Tuning an antibody Fv against a DUF6883 protein

The target is a DUF6883 domain-containing protein from Cyanobacteriota.

Target sequence: MTSPAQFDFAIAKAQYLFSSATKPGVGGDKQKFWREVMGFESPEAIREAILTQISLDLLRSVGQNDYGERYQAIILITRPSGVSWQIRTGWIVLFGEDIARFVTAVPQRFGRQQ

Starting Fv, with VH and VL each numbered sequentially: VH: QVQLVQSGAEVKKPGASVKVSCKAFGYTFTKYSVHWVRQAPGQGLEWVGWIFPYLGGTNYAQKFQGRVTMTRDTSISTAYMELSRLRSDDTAVYYCAREDIDGPGLDIWGQGTMVTVSS VL: DIQMTQSPSSVSASVGDRVTIACRASESIQTDLNWYQQRPGKAPQLLIYAASKLASGVPSRFSGSGSGTDFTLTINSLQPEDFATYYCQQFVSFPLTFGGGTKLEIK

The two are predicted to dock like this:
Amino acid sequence: MTSPAQFDFAIAKAQYLFSSATKPGVGGDKQKFWREVMGFESPEAIREAILTQISLDLLRSVGQNDYGERYQAIILITRPSGVSWQIRTGWIVLFGEDIARFVTAVPQRFGRQQ
Amino acid sequence: QVQLVQSGAEVKKPGASVKVSCKAFGYTFTKYSVHWVRQAPGQGLEWVGWIFPYLGGTNYAQKFQGRVTMTRDTSISTAYMELSRLRSDDTAVYYCAREDIDGPGLDIWGQGTMVTVSS
Amino acid sequence: DIQMTQSPSSVSASVGDRVTIACRASESIQTDLNWYQQRPGKAPQLLIYAASKLASGVPSRFSGSGSGTDFTLTINSLQPEDFATYYCQQFVSFPLTFGGGTKLEIK
């Protein structure tokens, strides 16, 4: 196993997070966590928020795929409004590299008791 | 065995619409984004947009905004691209292509669908 | 949008030759660059991802290098099946953009 030494976060991955879903079912734009729950106004703001909170020591290996070793890290993102969520971020380190490349991020509920 | 199979060639008049299908085989359709890329005769590749089949999220190149609609039917593992108000410069081969969210670029491509717009 | 510029637009070469194709991005794309091969009458195929990684099944005579704005595809010891058009493509931001292509022709 090779520990990553740096991060790479292509803005296209934040554009995925920010993008509107088409209608599941009958309606127009669908509710979006990043835009509507967290209040992000741009993909760039999402990327900056994640990069500000991520650090190498948070990464946990979760196995390999055909391209490399997958990692997850849980980070806390708090917005100026006071909205705060734990976010599970996913990363890939391609074989032969030491760069953790951002893949995706999903909300993880902040409510674990005890 | 992993493949994308597209609908057949279309000949259309200016002002019409076309809907191209892209059926996925050999993989979990909802796990991978589907991109649409076109190629006018003798020219290079032009990105049209993508759809993520799980929730149907889309992103379109600005030049096609308002004329293109991408949809999917997850029960038959099929993505669709509809282009309306066709004009002669929409004549192209339209490809669908798969992107693994964890993986590299566009790794599996459909065979292409020729759309000819002529008056 | 990120502009991708390829050179040359075409090259003539013989079987066994070494060919180098250049691609330049209008702003840094780090190593988020792919190369595609398109044989005549066929769909493009992924050749190289992350600037230098060979896609599955791609022969080792293909190699990619570069980071930032300047990238190179090299084909060592050309084979008959390598006569095709090659496209670079950035995958840093949407819209995805391709280079104009380099057509590799038999001399």

Every structure and outcome here is a computed prediction, not a measurement from an assay.

The first mutant is VL Ser93Ile, in CDR-L3. Following this mutation, the complex shows improved predicted binding. Serine only grazes target Ile11, Ala12 and Gln15, whereas isoleucine settles against Ile11, and the neighbouring VL Val92 gains contact with target Ala10. Pairing two branched hydrocarbon side chains probably buries surface that the small, polar serine leaves open. This mutant becomes the incumbent, the design that each new mutant is built on and compared with.

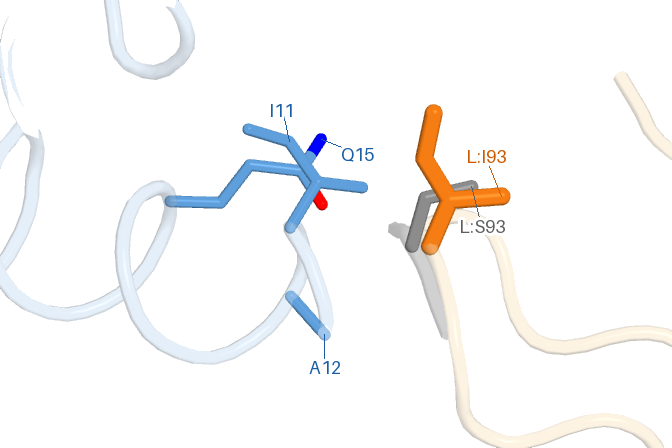
VL Ser93Ile beside target Ile11, Ala12 and Gln15, with the old side chain in gray, the new one in orange and the target residues in blue. Each close-up shows one of several predicted models, with close polar atoms joined by dashes; the text goes by what most predictions agree on, which may be fewer bonds.

The VH His35Tyr mutant's predicted affinity for the target falls sharply. Histidine at this CDR-H1 position hydrogen-bonds to target Tyr16, and so does tyrosine. The losses appear elsewhere: VH Leu55 comes away from target Lys30, and VL Val92 from target Ala10. The longer side chain may keep its hydrogen bond only by shifting how the whole Fv sits.

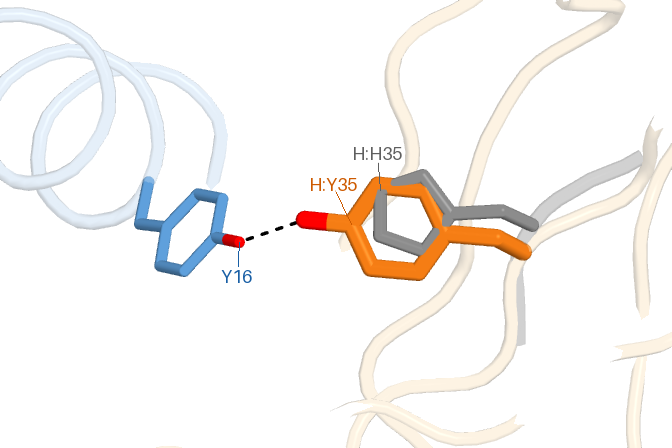
VH His35Tyr with target Tyr16.

With VH Asp100Tyr, in CDR-H3, binding is expected to decrease relative to the incumbent. The aspartate both rests against target Tyr67 and hydrogen-bonds to it, while the tyrosine keeps only the packing. A carboxylate is a good acceptor for a tyrosine hydroxyl, and an added ring apparently does not make up for losing it.

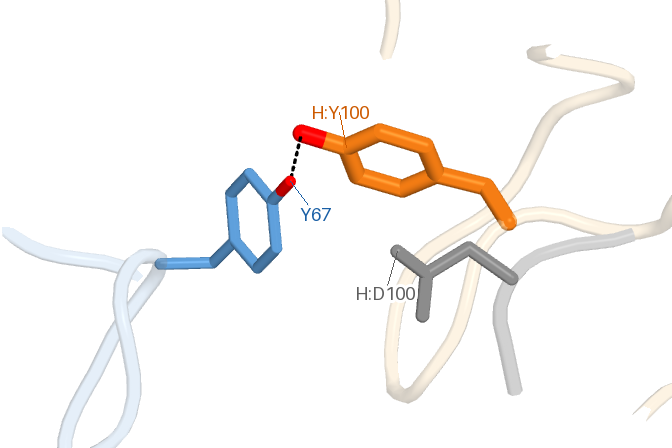
VH Asp100Tyr with target Tyr67.

Swapping in VL Tyr49Thr is predicted to leave the Fv a far weaker binder. Although it is a framework residue, this tyrosine lies against target Tyr67 and Leu94. The mutant cannot be placed reliably on the target, so its contacts are unknown, but threonine is plausibly too short to cover the surface that the ring spans.

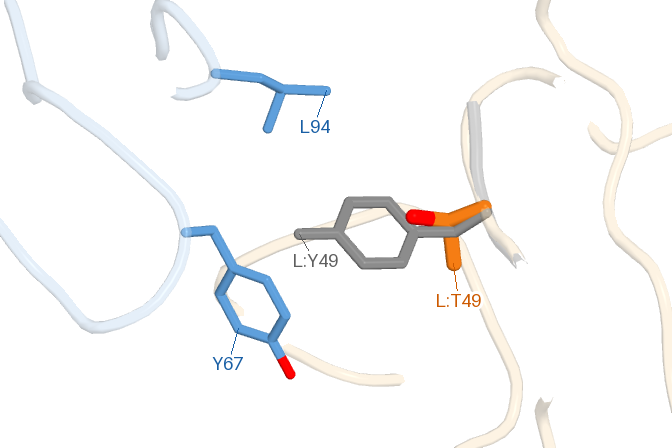
VL Tyr49Thr laid onto the incumbent's pose, with target Tyr67 and Leu94.

The CDR-L1 pair VL Gln30Arg/Asp32Ala leaves the modelled hold on the target much looser. In the incumbent, VL Gln30 just brushes target Asp8, while VL Asp32 forms a salt bridge with target Arg101 and sits near the like charge of Asp8. No dependable bound structure emerges for the mutant. Alanine may offer too little side chain to engage this patch, but the two mutations arrive together and neither can be blamed alone.

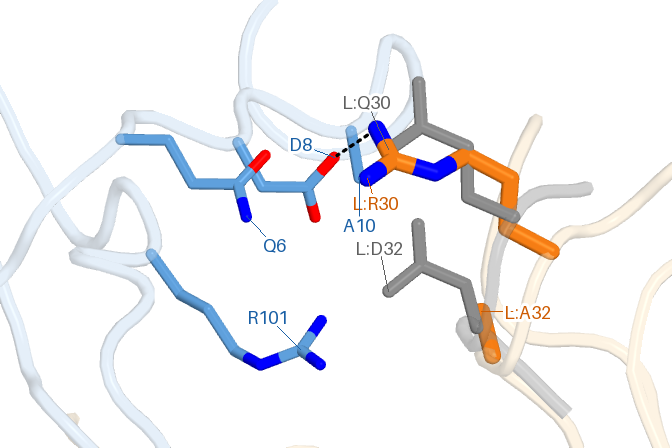
VL Gln30Arg/Asp32Ala with target Gln6, Asp8, Ala10 and Arg101.

Following VL Asp32His, the complex is predicted to bind better. Histidine gives up the salt bridge to target Arg101, but it hydrogen-bonds to target Asp8 and lays its ring against Asp8 and Ala10. The likely gain comes from turning a repulsion between two acids into a favorable contact, with packing added. A salt bridge has to be judged together with the other charges around it. VL His32 joins VL Ile93 in the incumbent.

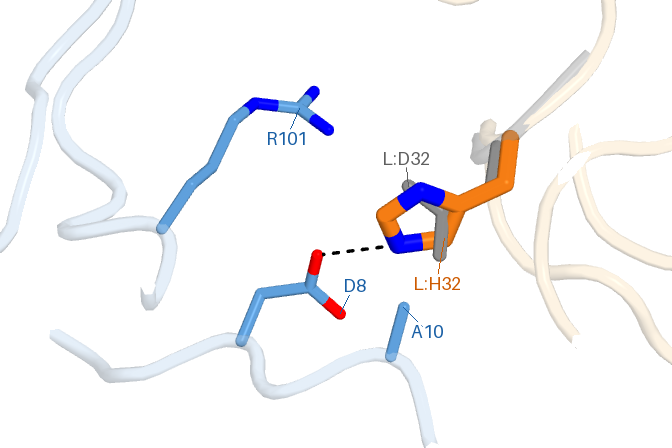
VL Asp32His with target Asp8, Ala10 and Arg101.

For the VH Asp102Arg mutant, computed affinity drops steeply. The CDR-H3 aspartate hydrogen-bonds to target Asn65 and nestles against target Tyr67 and Ile92. With arginine, the binding arrangement is too uncertain to read contacts from. The mutation both reverses the charge and lengthens the side chain considerably, and either could be more than this site accepts.

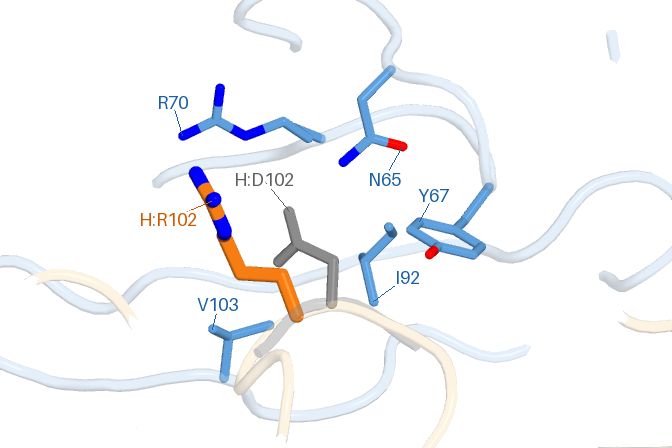
VH Asp102Arg laid onto the incumbent's pose, with target Asn65, Tyr67, Arg70, Ile92 and Val103.

Once VH Gly57Leu is introduced in CDR-H2, binding is expected to fall below the incumbent's. Glycine makes only glancing contact with target Ser20 and Ala21, and leucine presses against target Ser19 and Ser20. The added contact does not itself explain the loss. Two polar serines may be poor partners for leucine, or the loop may need glycine's backbone freedom.

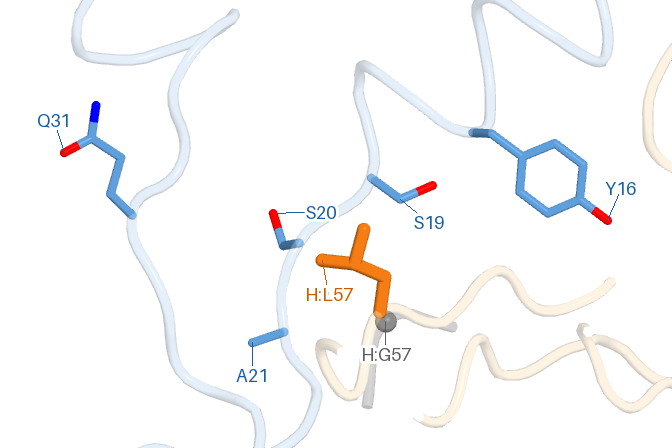
VH Gly57Leu with target Tyr16, Ser19, Ser20, Ala21 and Gln31.

Putting VL Thr31Trp into CDR-L1 makes the Fv a much weaker binder in the prediction. Threonine hydrogen-bonds to target Arg101. Tryptophan loses that bond and instead spreads over target Asp8, Ile99 and Arg101. It touches more of the target, yet this charged patch seems to suit a small hydroxyl far better than a bulky indole.

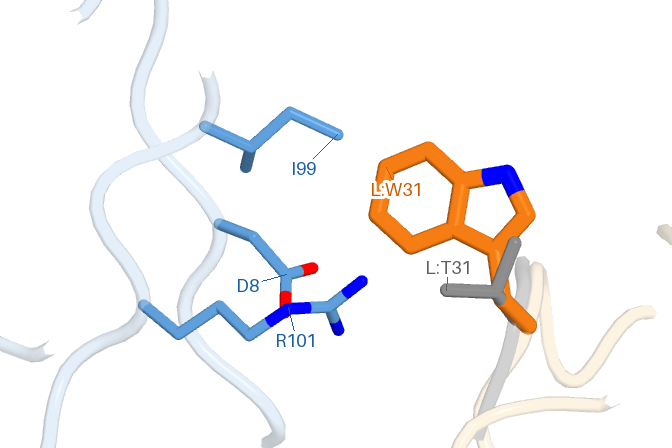
VL Thr31Trp with target Asp8, Ile99 and Arg101.

VH Gly56Asp leaves the predicted hold on the target about as it was. This CDR-H2 glycine has no consistent partner, whereas the aspartate forms a salt bridge with target Lys30, and VH Leu55 picks up contact with target Ser20. The attraction may do no more than repay the cost of drawing two charges away from water. The incumbent keeps its glycine.

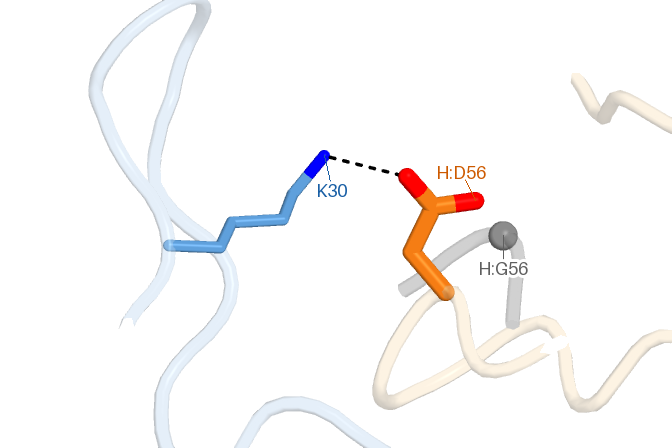
VH Gly56Asp with target Lys30.

After VH Asp102Gly, the complex shows essentially unchanged predicted binding. The hydrogen bond to target Asn65 goes, along with the packing against target Tyr67 and Ile92, and glycine merely skims target Lys13, Ile92, Leu94 and Val103. The aspartate's contacts therefore look dispensable, which suggests that arginine fares badly here because of the bulk or charge it adds. The mutation is not carried forward.

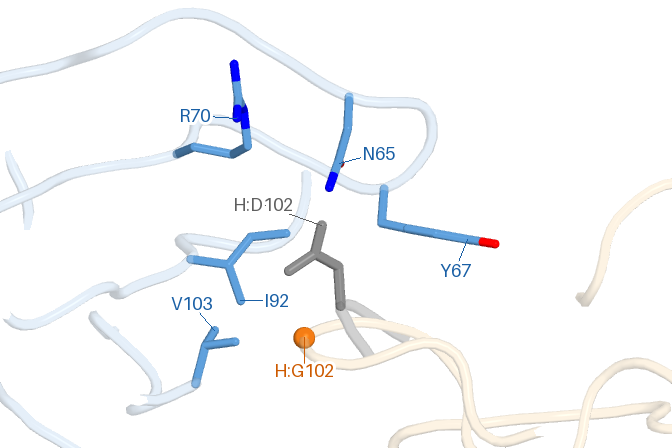
VH Asp102Gly with target Asn65, Tyr67, Arg70, Ile92 and Val103.

The VL Lys53Leu mutant's modelled affinity decreases. This CDR-L2 lysine does several jobs: it lies along target Leu94 and Glu97, hydrogen-bonds to the backbone of target Phe95 and forms a salt bridge with Glu97. Leucine retains only the contact with Leu94. It can stand in for part of lysine's hydrocarbon stem, so the missing charged tip is the probable cost.

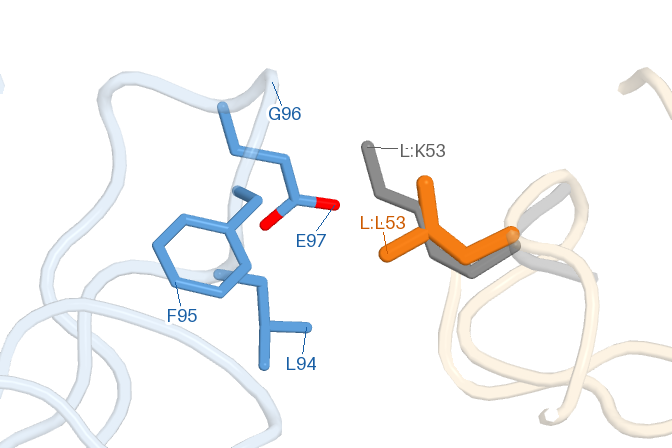
VL Lys53Leu with target Leu94, Phe95, Gly96 and Glu97.

With VL Gln30Asn, binding is expected to stay level with the incumbent. The shorter amide turns a faint contact with target Asp8 into a hydrogen bond. That bond may be worth little more than the ones both groups could make with water, and the incumbent stays as it is.

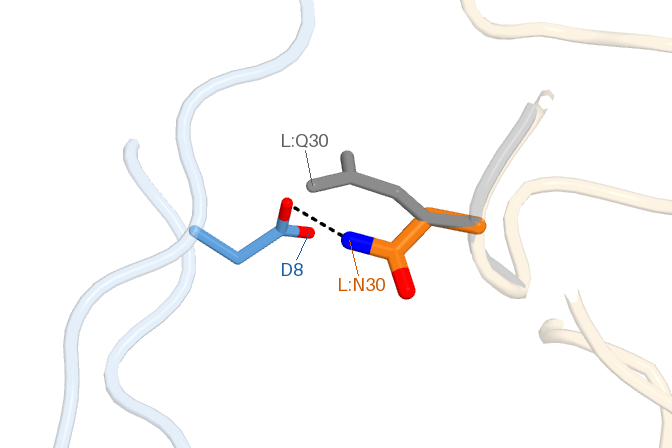
VL Gln30Asn with target Asp8.

Swapping in VH Thr58Ser is predicted to leave the Fv about an equally good binder. Both residues at this CDR-H2 position hardly reach target Ser19, so threonine's extra methyl group appears to contribute little. The mutation is not kept.

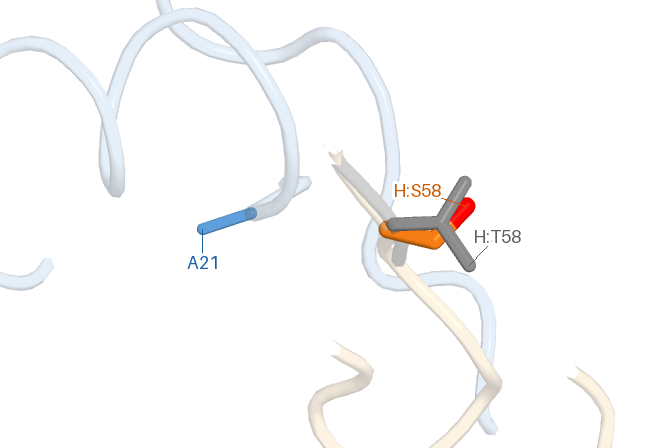
VH Thr58Ser with target Ala21.

VL Tyr49Phe/Phe94Gln loosens the computed hold on the target. At VL position 49, phenylalanine preserves the tyrosine's contact with target Tyr67 and also meets target Leu94. In CDR-L3, VL Phe94 lies across target Ala12, Gln15 and Tyr16. Glutamine keeps the packing and backbone hydrogen bond with Gln15 and adds a bond to the backbone of Ala12, but it no longer packs against Ala12 or Tyr16. VH Ser33 also loses its hydrogen bond and packing with target Tyr16. A less complete enclosure of that tyrosine is a plausible cause, though neither mutation is tested alone.

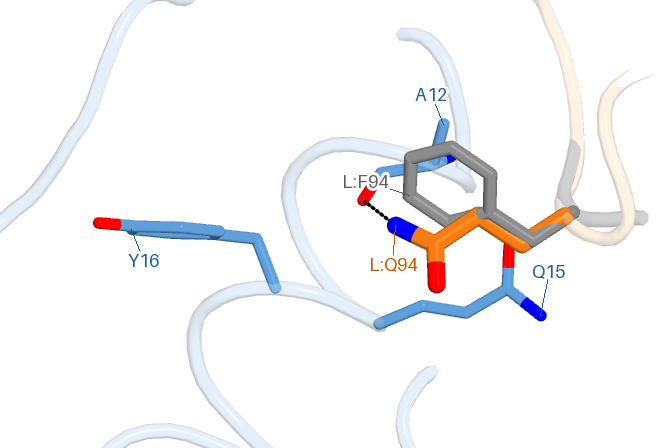
VL Phe94Gln with target Ala12, Gln15 and Tyr16.

Following VH Phe52Leu/VL Gln30Arg, predicted binding improves. In CDR-H2, leucine fits against target Tyr16, where phenylalanine has no lasting target contact. In CDR-L1, arginine replaces glutamine's light touch on target Asp8 with packing and a salt bridge, and it hydrogen-bonds to the backbone of target Phe9. These gains apparently outweigh the nearby like charge of target Arg47 and the loss of contact between VL Tyr49 and target Tyr67. The credit cannot be divided, but VL Arg30 is clearly tolerated here, so its earlier result beside VL Ala32 does not rule it out. Both mutations enter the incumbent.

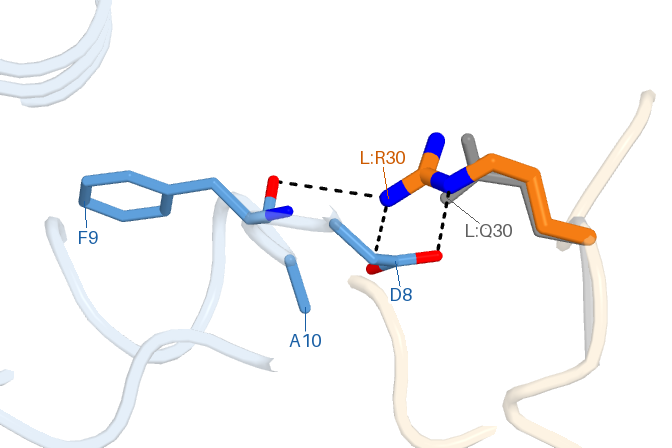
VL Gln30Arg with target Asp8, Phe9 and Ala10.

The VH Trp50Gln/Asp102Gln mutant's predicted affinity goes down. In CDR-H2, tryptophan covers target Tyr16 and Ser19, while glutamine reaches only Tyr16. At VH position 102, glutamine keeps the hydrogen bond to target Asn65 and moves its packing from target Ile92 to Val103. Losing the broad indole could explain the decline, as could a longer side chain at a position where arginine does poorly, and this mutant cannot separate the two.

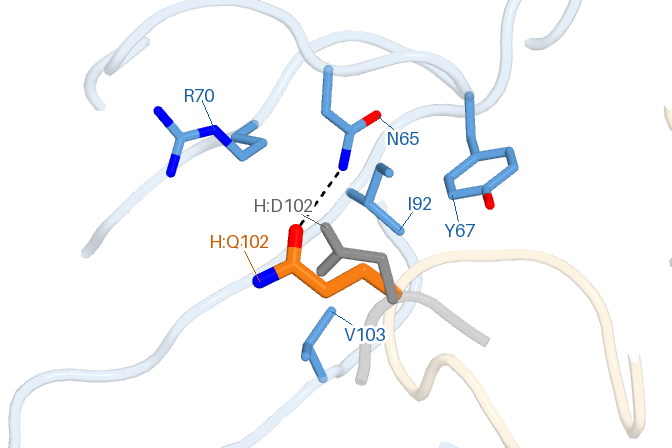
VH Asp102Gln with target Asn65, Tyr67, Arg70, Ile92 and Val103.

The best design overall carries VH Phe52Leu and VL Gln30Arg/Asp32His/Ser93Ile. It is predicted to bind far better than the starting Fv, and its interface is modelled with confidence.

Final sequence: VH: QVQLVQSGAEVKKPGASVKVSCKAFGYTFTKYSVHWVRQAPGQGLEWVGWILPYLGGTNYAQKFQGRVTMTRDTSISTAYMELSRLRSDDTAVYYCAREDIDGPGLDIWGQGTMVTVSS VL: DIQMTQSPSSVSASVGDRVTIACRASESIRTHLNWYQQRPGKAPQLLIYAASKLASGVPSRFSGSGSGTDFTLTINSLQPEDFATYYCQQFVIFPLTFGGGTKLEIK

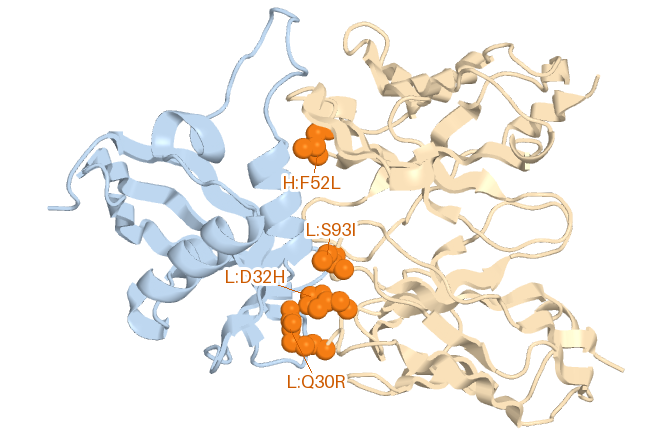
The whole final complex, with the target in pale blue, the Fv in pale orange and the side chains that differ from the start as orange spheres.

The predictions favor a binder that surrounds target Tyr16, with hydrogen bonds from VH Ser33, His35 and Glu99 and nonpolar surface from VH Trp50, VH Leu52 and VL Phe94. VH Glu99, which is never varied, also pairs with target Lys13. Around target Asp8, they favor histidine over an acid at VL 32 and accommodate arginine at VL 30, while a small hydroxyl at VL 31 serves target Arg101. Target Ile11 suits a branched hydrophobe at VL 93, beside the backbone hydrogen bonds of VL Val92. Elsewhere, the preferences are an aromatic ring at VL 49 for target Leu94, a lysine at VL 53 for target Phe95 and Glu97, and an aspartate at VH 100 for target Tyr67.

The predictions disfavor bulkier residues at VH 35, VH 57 and VL 31, arginine at VH 102, a short side chain at VL 49, and trading the polar bonds of VH Asp100 or VL Lys53 for packing alone. They are largely indifferent to an extra salt bridge at VH 56 or a serine at VH 58. Against this target, they reward side chains that match the local size and charge more reliably than side chains that simply add contacts.